# Mutations in a minibinder against a 2'-5' RNA ligase

The target is the 2'-5' RNA ligase from Acutalibacter.

Target sequence: MEKFFCVLGIYDGATQHRLEEYQRAILDQGFAGRQTMGIPFHVTLGTFGLERREELLEKLRGLCMEPVEVFFNHMGMFEGQRVLFLAPDVSRELLDLKEHFSDEKGWTAHTTMLIDERDRVLRAGEILGERFRRFSGRITGAALYEFFPSKKLGERNLEWRGAEHDN

Starting binder: MIIYRIDLNDAGPFFTVVIMFPNGVSSKEALITVKNYIKQFYEDYKYLLEQIEEETKGMSEEEREKKREELIFRRFFI

Backbone model:
């Protein structure tokens, strides 16, 4: 498979732990699919060709945004691709983060929980659906990754500005 | 639990998403989310179809199918 880049929105530690708890719930029922890629839970902000490397690194260096609050409002399944996910609501702030990197108008924000055969994804979705409760999370970073194998090429923290301002 | 199934007519099962809302979410609240989701999913699907057509021009049927699977994978797997 041809190599490619993704820019990933990276959740804070508390959100990572919450997502891990949900993933554990289906793992404990024997649903251990192909979702392991050696990277933290994330939302993909864009997918790019390798020719965009320097442009994307420059966009990371120029990223100047505060952490993005997200609300995991629902869960879903891309049936043909056999992906079970939790979905953050797309707020103006989340869209601003995505649009910093990508000009594409369409975007289906999701955080992958399981990739497996269709019947297994459906069954895991039923199990997870009984346990899932909507919750708030936070994106505190963006990272540029190359695939496959996964390799982090750069990252940028999102930081609160108010604590360091002079009046 | 409220469940919506969104099928894009020309895409077949590869572009079907099932959206599930936990107990306690009203039909009105869920519908607002689904309307926004349909818009974004349709635009995402259109972009992917255009990319597939562009990148598979001149390929054999076997090569085209493999490339199509790769582009779909990259879009939704990560």
């Amino acid at each position: 498979m041809e190599k490619f880049f993704c820019v990933l929105g990276i959740y804070d530690g508390a959100t990572q732990h919450r997502l891990e708890e949900y993933q554990r719930a289906i793992l404990d029922q024997g649903f251990a699919g192909r979702q392991t890629m050696g990277i933290p839970f994330h939302v993909t902000l864009g997918t790019f060709g390798l020719e965009r490397r320097e442009e994307l690194l420059e966009k990371l260096r120029g990223l100047c945004m505060e952490p993005v609050e997200v609300f995991f409002n629902h869960m879903g399944m891309f049936e043909g691709q056999r992906v079970l996910f939790l979905a953050p609501d797309v707020s103006r702030e989340l869209l601003d983060l995505k649009e910093h990197f990508s000009d594409e108008k369409g975007w289906t924000a999701h955080t992958t929980m399981l990739i497996d055969e269709r019947d297994r994804v459906l069954r895991a979705g039923e199990i997870l659906g009984e346990r899932f409760r909507r919750f708030s999370g936070r994106i505190t970073g963006a990272a540029l990754y190359e695939f496959f194998p996964s390799k982090k090429l750069g990252e940028r923290n999102l930081e609160w500005r108010g604590a360091e301002h002079d009046n | 639990m409220i469940i919506y199934r969104i099928d894009l007519n020309d895409a077949g099962p590869f572009f079907t998403v099932v959206i599930m809302f936990p107990n306690g979410v009203s039909s009105k609240e869920a519908l607002i989310t689904v309307k926004n989701y349909i818009k974004q999913f349709y635009e995402d699907y259109k972009y992917l179809l255009e990319q597939i057509e562009e990148e598979t021009k001149g390929m054999s049927e076997e090569e085209r199918e493999k490339k199509r699977e790769e582009l779909i994978f990259r879009r939704f797997f990560i």

All structures and binding outcomes here are computed predictions, not measurements.

## 1. V17Q, E43Q, D44N

Mutating V to Q at position 17, E to Q at 43 and D to N at 44 is predicted to be deleterious. On the binder's second strand, polar Q17 loses contact with target F85. In its first helix, Q43 only grazes target G106, and N44 loses the hydrogen bonds to target T108, which may need a carboxylate.

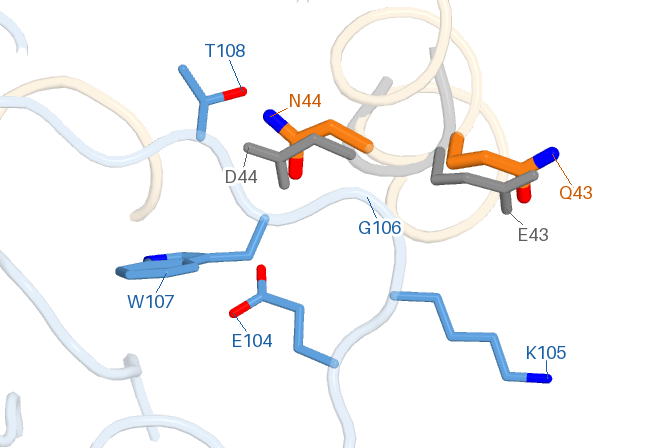
D44N and E43Q beside target G106 and T108, with old side chains gray, new ones orange and target residues blue. The close-ups each come from a single predicted structure, whose polar contacts are dashed; some don't hold up in repeat predictions, and the text doesn't count them.

## 2. P22E, F41L

P to E at position 22 with F to L at 41 is predicted to be neutral. Binder loop residue E22 gains a salt bridge with target R134, while the smaller L41 loses target F78. The effects may cancel.

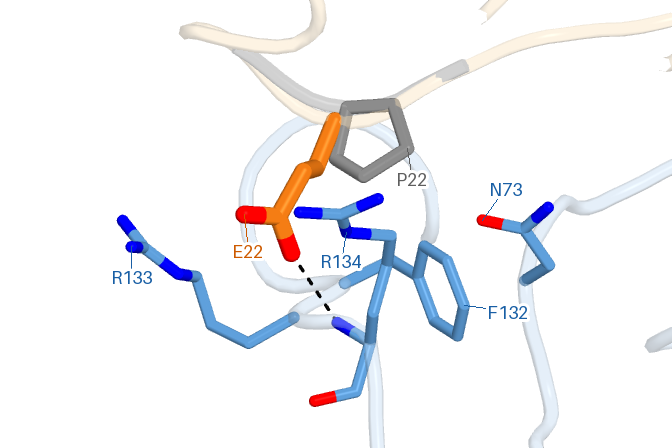
P22E beside target F132, R133 and R134.

## 3. M20I, T33Y, K67H

With M to I at position 20, T to Y at 33 and K to H at 67, predicted binding is weaker. I20 keeps its backbone pairing with target M75 but loses contact with G76. Y33 hydrogen-bonds to target H74 instead of N73. In the binder's second helix, the shorter, mostly uncharged H67 forfeits a salt bridge with target E2.

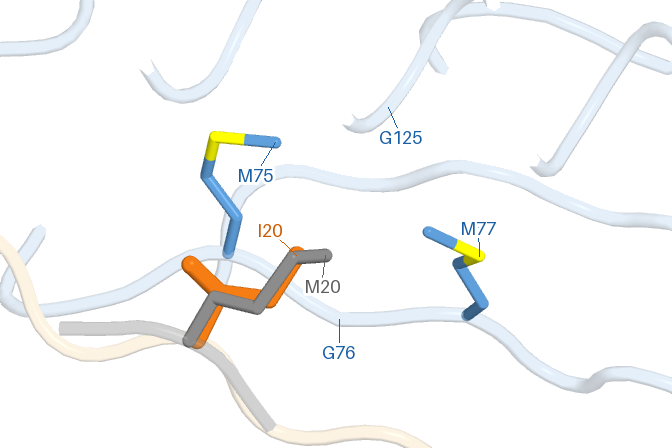
M20I beside target M75, G76 and M77.

## 4. T33N, R74Y

T to N at position 33 and R to Y at 74 are together expected to reduce affinity sharply. N33 retains the hydrogen bond to target N73. Y74 still meets target F4, but trades packing against T47 for a backbone hydrogen bond and contact with target M1. These modest shifts do not explain so large a drop.

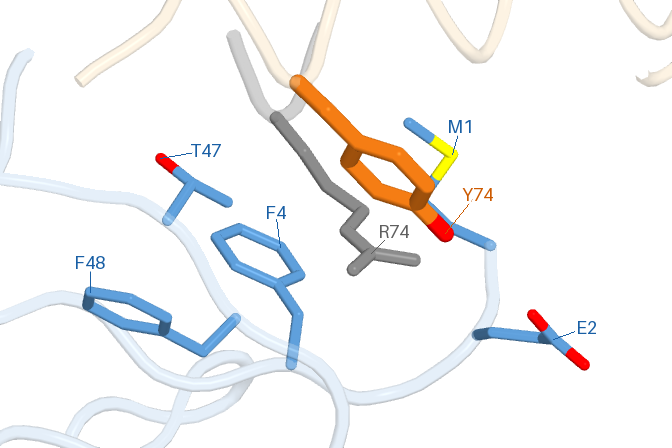
R74Y beside target M1, F4 and T47.

## 5. K67V, I78W

Changing K to V at position 67 and I to W at 78 is computed to be unfavorable. The salt bridge with target E2 disappears again. At the binder's C-terminus, W78 loses target F4, M37 and a backbone hydrogen bond to H42, suggesting that the indole is too bulky here.

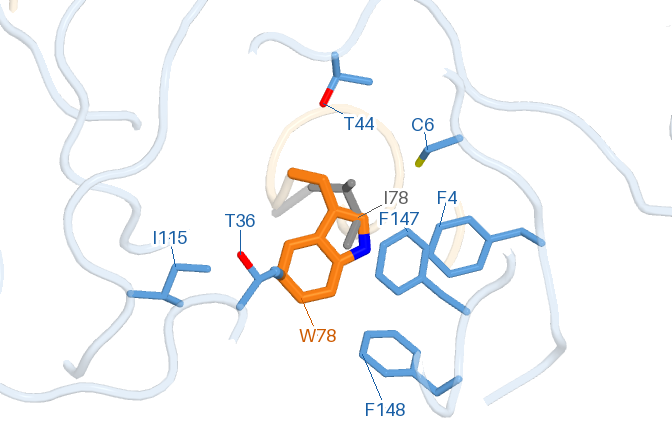
I78W among target F4, C6, F147 and F148.

## 6. F21L, R75N, F76M

The predicted effect of F to L at position 21, R to N at 75 and F to M at 76 is strongly negative. No reliable bound structure emerges. In the current lead, F21 lies against target H74, R75 pairs with target E104, and F76 meets target F78 and Q81, so losing either ring or the charge could contribute.

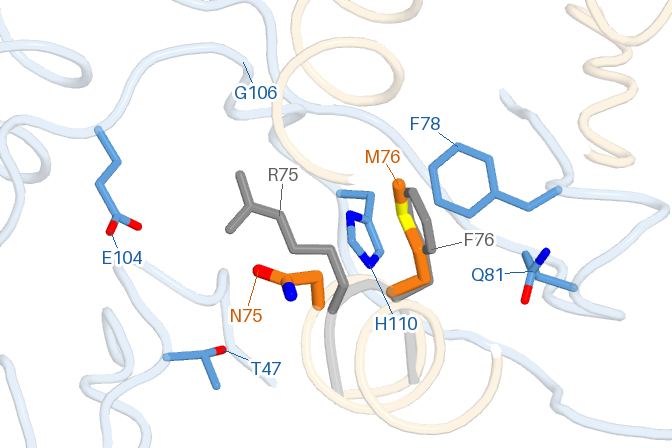
F76M and R75N near target F78, Q81 and E104.

## 7. E29D, R74N

Predicted binding is much weaker with E to D at position 29 and R to N at 74. D29, in the first helix, loses the salt bridge with target R134, and N74 keeps target F4 but loses T47. Both side chains may be too short. The starting design remains the current lead.

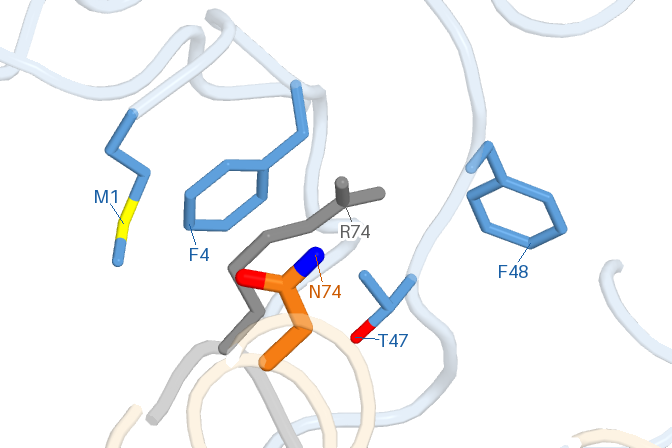
R74N beside target F4 and T47.

## 8. Q40M, Y47E

Mutating Q to M at position 40 and Y to E at 47 is predicted to be beneficial, and this design becomes the current lead. Both sit in the first helix. Where Q40 made only glancing contact, M40 rests against target V90 and forms a backbone hydrogen bond with W107. E47 gives up tyrosine's hydrogen bond to target E104 but bonds to the backbone of K105 and G106. Backbone amides suit a carboxylate, which may outweigh repulsion from target E104.

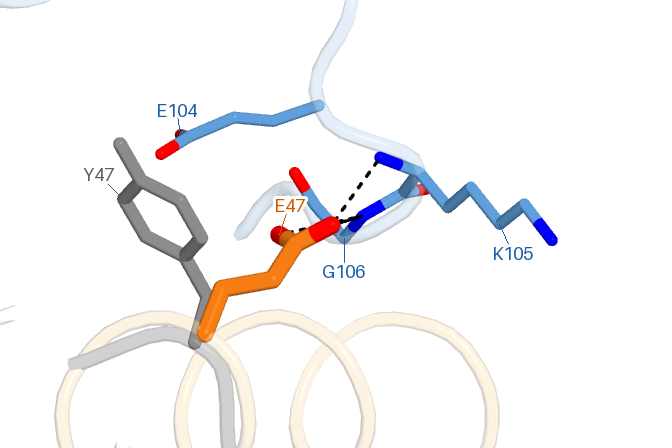
Y47E beside target E104, K105 and G106.

## 9. E43I, F76Y, F77N

E to I at position 43, F to Y at 76 and F to N at 77 are jointly expected to enhance affinity, and all are carried forward. Nonpolar I43 settles against target K105 and G106, which glutamate hardly reached. Y76 preserves the aromatic contact with target F78. N77 loses target I115 but hydrogen-bonds to the backbone of Q81. Closer loop packing or this new bond could account for the gain.

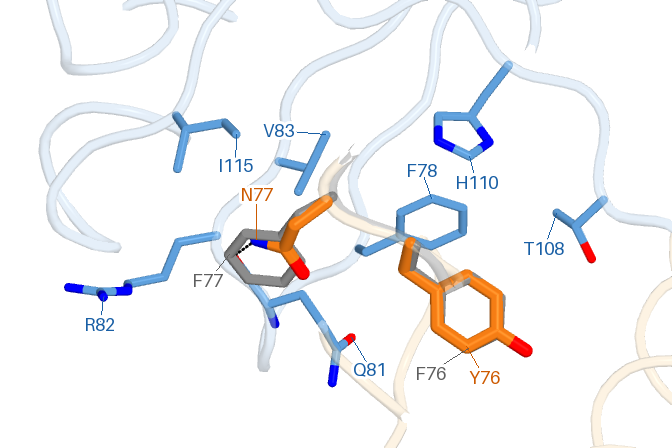
F77N and F76Y near target F78, Q81 and V83.

## 10. I19L, D44A, I78L

Combining I to L at position 19, D to A at 44 and I to L at 78 leaves predicted binding about unchanged, so the current lead stands. L19 loosens from target H74, A44 loses target W107 and the hydrogen bond to T108, and L78 loses target C6 and F148. New hydrogen bonds, including binder T33 to target D89 and binder Y37 to target H74, may compensate.

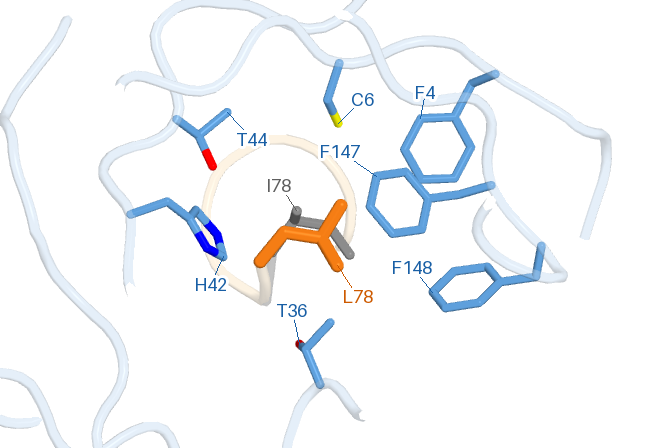
I78L among target F4, C6, F147 and F148.

## 11. F14E, T33I, Y37F

The predicted effect of F to E at position 14, T to I at 33 and Y to F at 37 is positive, making this design the current lead. I33 replaces a hydrogen bond to target N73 with packing against N73 and H74. F37 keeps target T108 and shifts from H74 to F85. Binder loop residue E14 scarcely reaches the target, so a more hydrophobic first helix is the likelier, though unproven, cause.

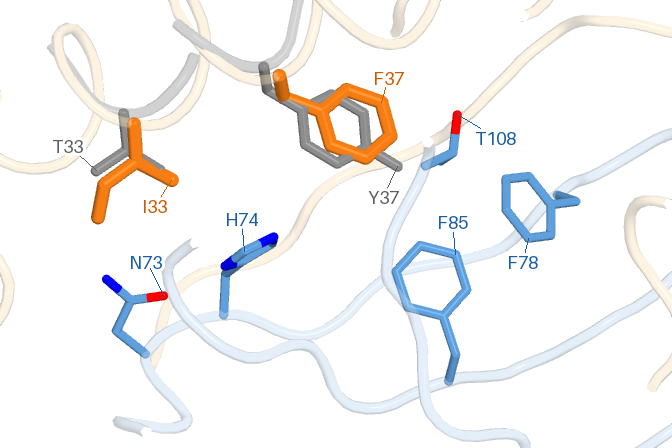
Y37F and T33I beside target N73, H74, F85 and T108.

## 12. D44A, I78L

D to A at position 44 with I to L at 78 is computed to be highly unfavorable, and the binder cannot be placed reliably. Alanine cannot supply the side-chain hydrogen bond to target T108, and leucine may fit less well among target F4, C6, F147 and F148. Both were tolerated in design 10, perhaps because binder T33 and Y37, now replaced, offered compensating hydrogen bonds.

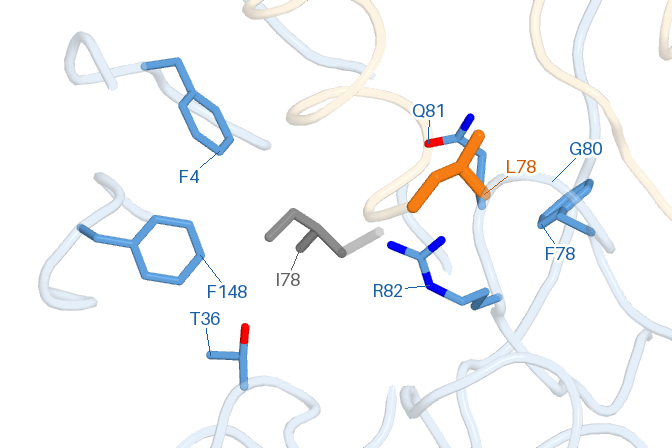
I78L overlaid on the earlier design's pose, with target F4, F78 and F148.

## 13. V17L, N36R, I78L

Mutating V to L at position 17, N to R at 36 and I to L at 78 is predicted to be severely deleterious. In the current lead, V17 touches target F78, N36 has no stable partner and I78 sits in a hydrophobic site. The leucines may disturb packing, but the modelled complex is too uncertain to show a cause.

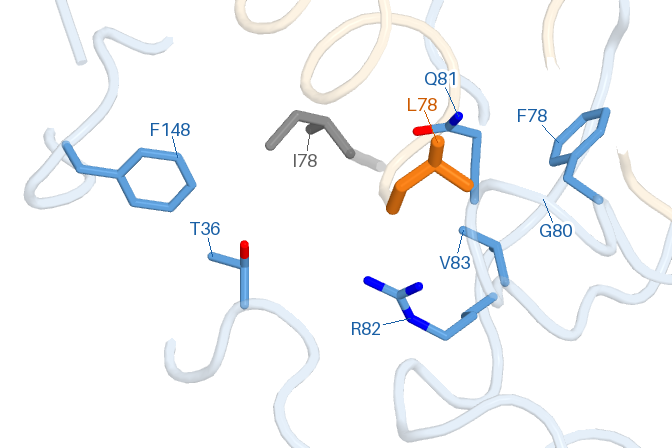
I78L superimposed on the earlier design's pose, with target F78, Q81 and F148.

## 14. A11P, I19L, D44A

With A to P at position 11, I to L at 19 and D to A at 44, predicted binding is far weaker, and no dependable arrangement is found. Binder A11 has no lasting target contact, though proline could distort its loop. The other mutations may cost contacts with target H74 and T108, as in design 10, without the same compensation.

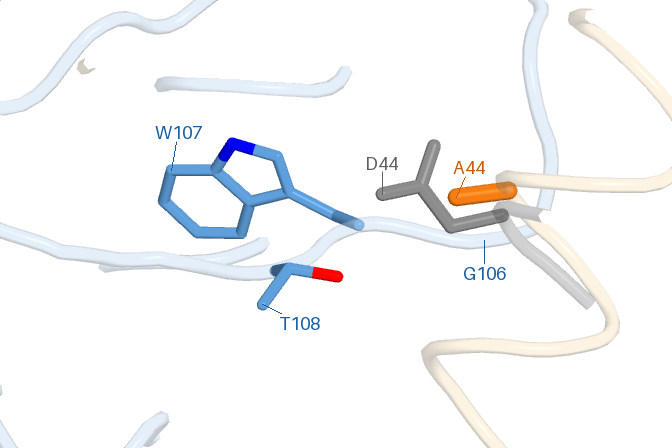
D44A placed on the earlier design's pose, with target G106, W107 and T108.

## 15. M1Q, R5Y, R75Q

M to Q at position 1, R to Y at 5 and R to Q at 75 are together expected to reduce affinity greatly. In the current lead, binder M1 touches target G129, while R5 and R75 form salt bridges with target E79 and E104, respectively. Losing those charges is a plausible cause, although the new binding mode is unresolved.

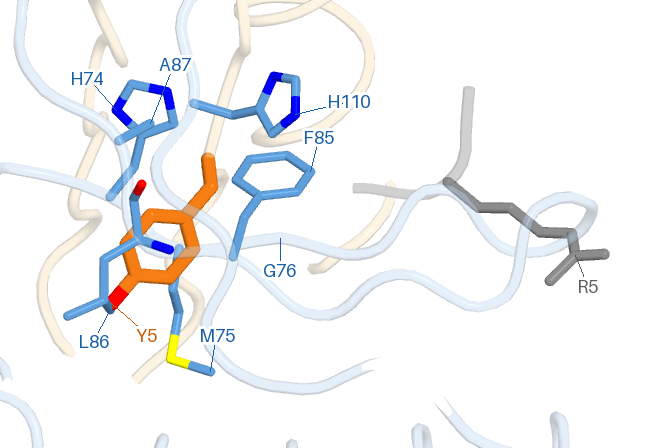
R5Y overlaid on the earlier design's pose, with target H74, F85 and H110.

## The best design and what the predictions favor

Design 11, which also carries the mutations of designs 8 and 9, is the best overall. Its interface is modelled confidently, and its predicted binding is far stronger than that of the starting design.

Final binder: MIIYRIDLNDAGPEFTVVIMFPNGVSSKEALIIVKNFIKMFYIDYKELLEQIEEETKGMSEEEREKKREELIFRRYNI

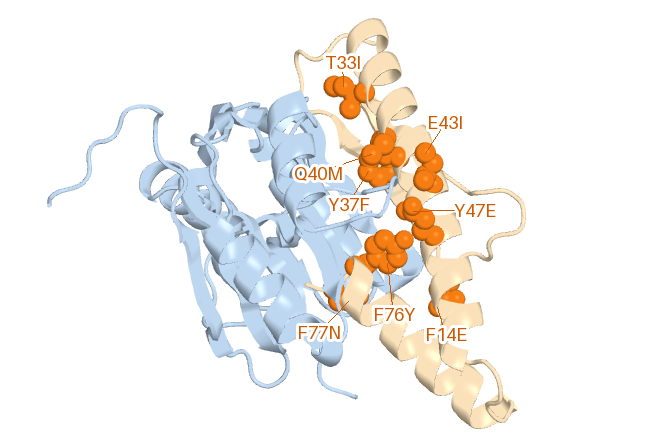
The final complex, with the target pale blue, the binder pale orange and side chains that differ from the start as orange spheres.

The predictions favor a binder strand whose positions 16, 18 and 20 pair with the backbone of target E79, M77 and M75, with nonpolar side chains at 17 and 19. In the first helix, they favor hydrophobic residues at 33 and 37 against target H74 and F85, and at 40 and 43 against the target's K105–W107 loop. Carboxylates at binder positions 44 and 47 hydrogen-bond to target T108 and the loop backbone.

Toward the C-terminus, the favored binder keeps R74 against target F4 and T47, an aromatic ring at 76, a hydrogen-bonding asparagine at 77 and isoleucine at 78. Binder R5, E29, K67 and R75 supply salt bridges to target E79, R134, E2 and E104.

The predictions argue against removing those charge pairs, replacing R74 or putting tryptophan at 78. Alanine at 44 and leucine at 78 are risky, being tolerated in only one background. Because every design combines mutations, these preferences at single positions remain inferences.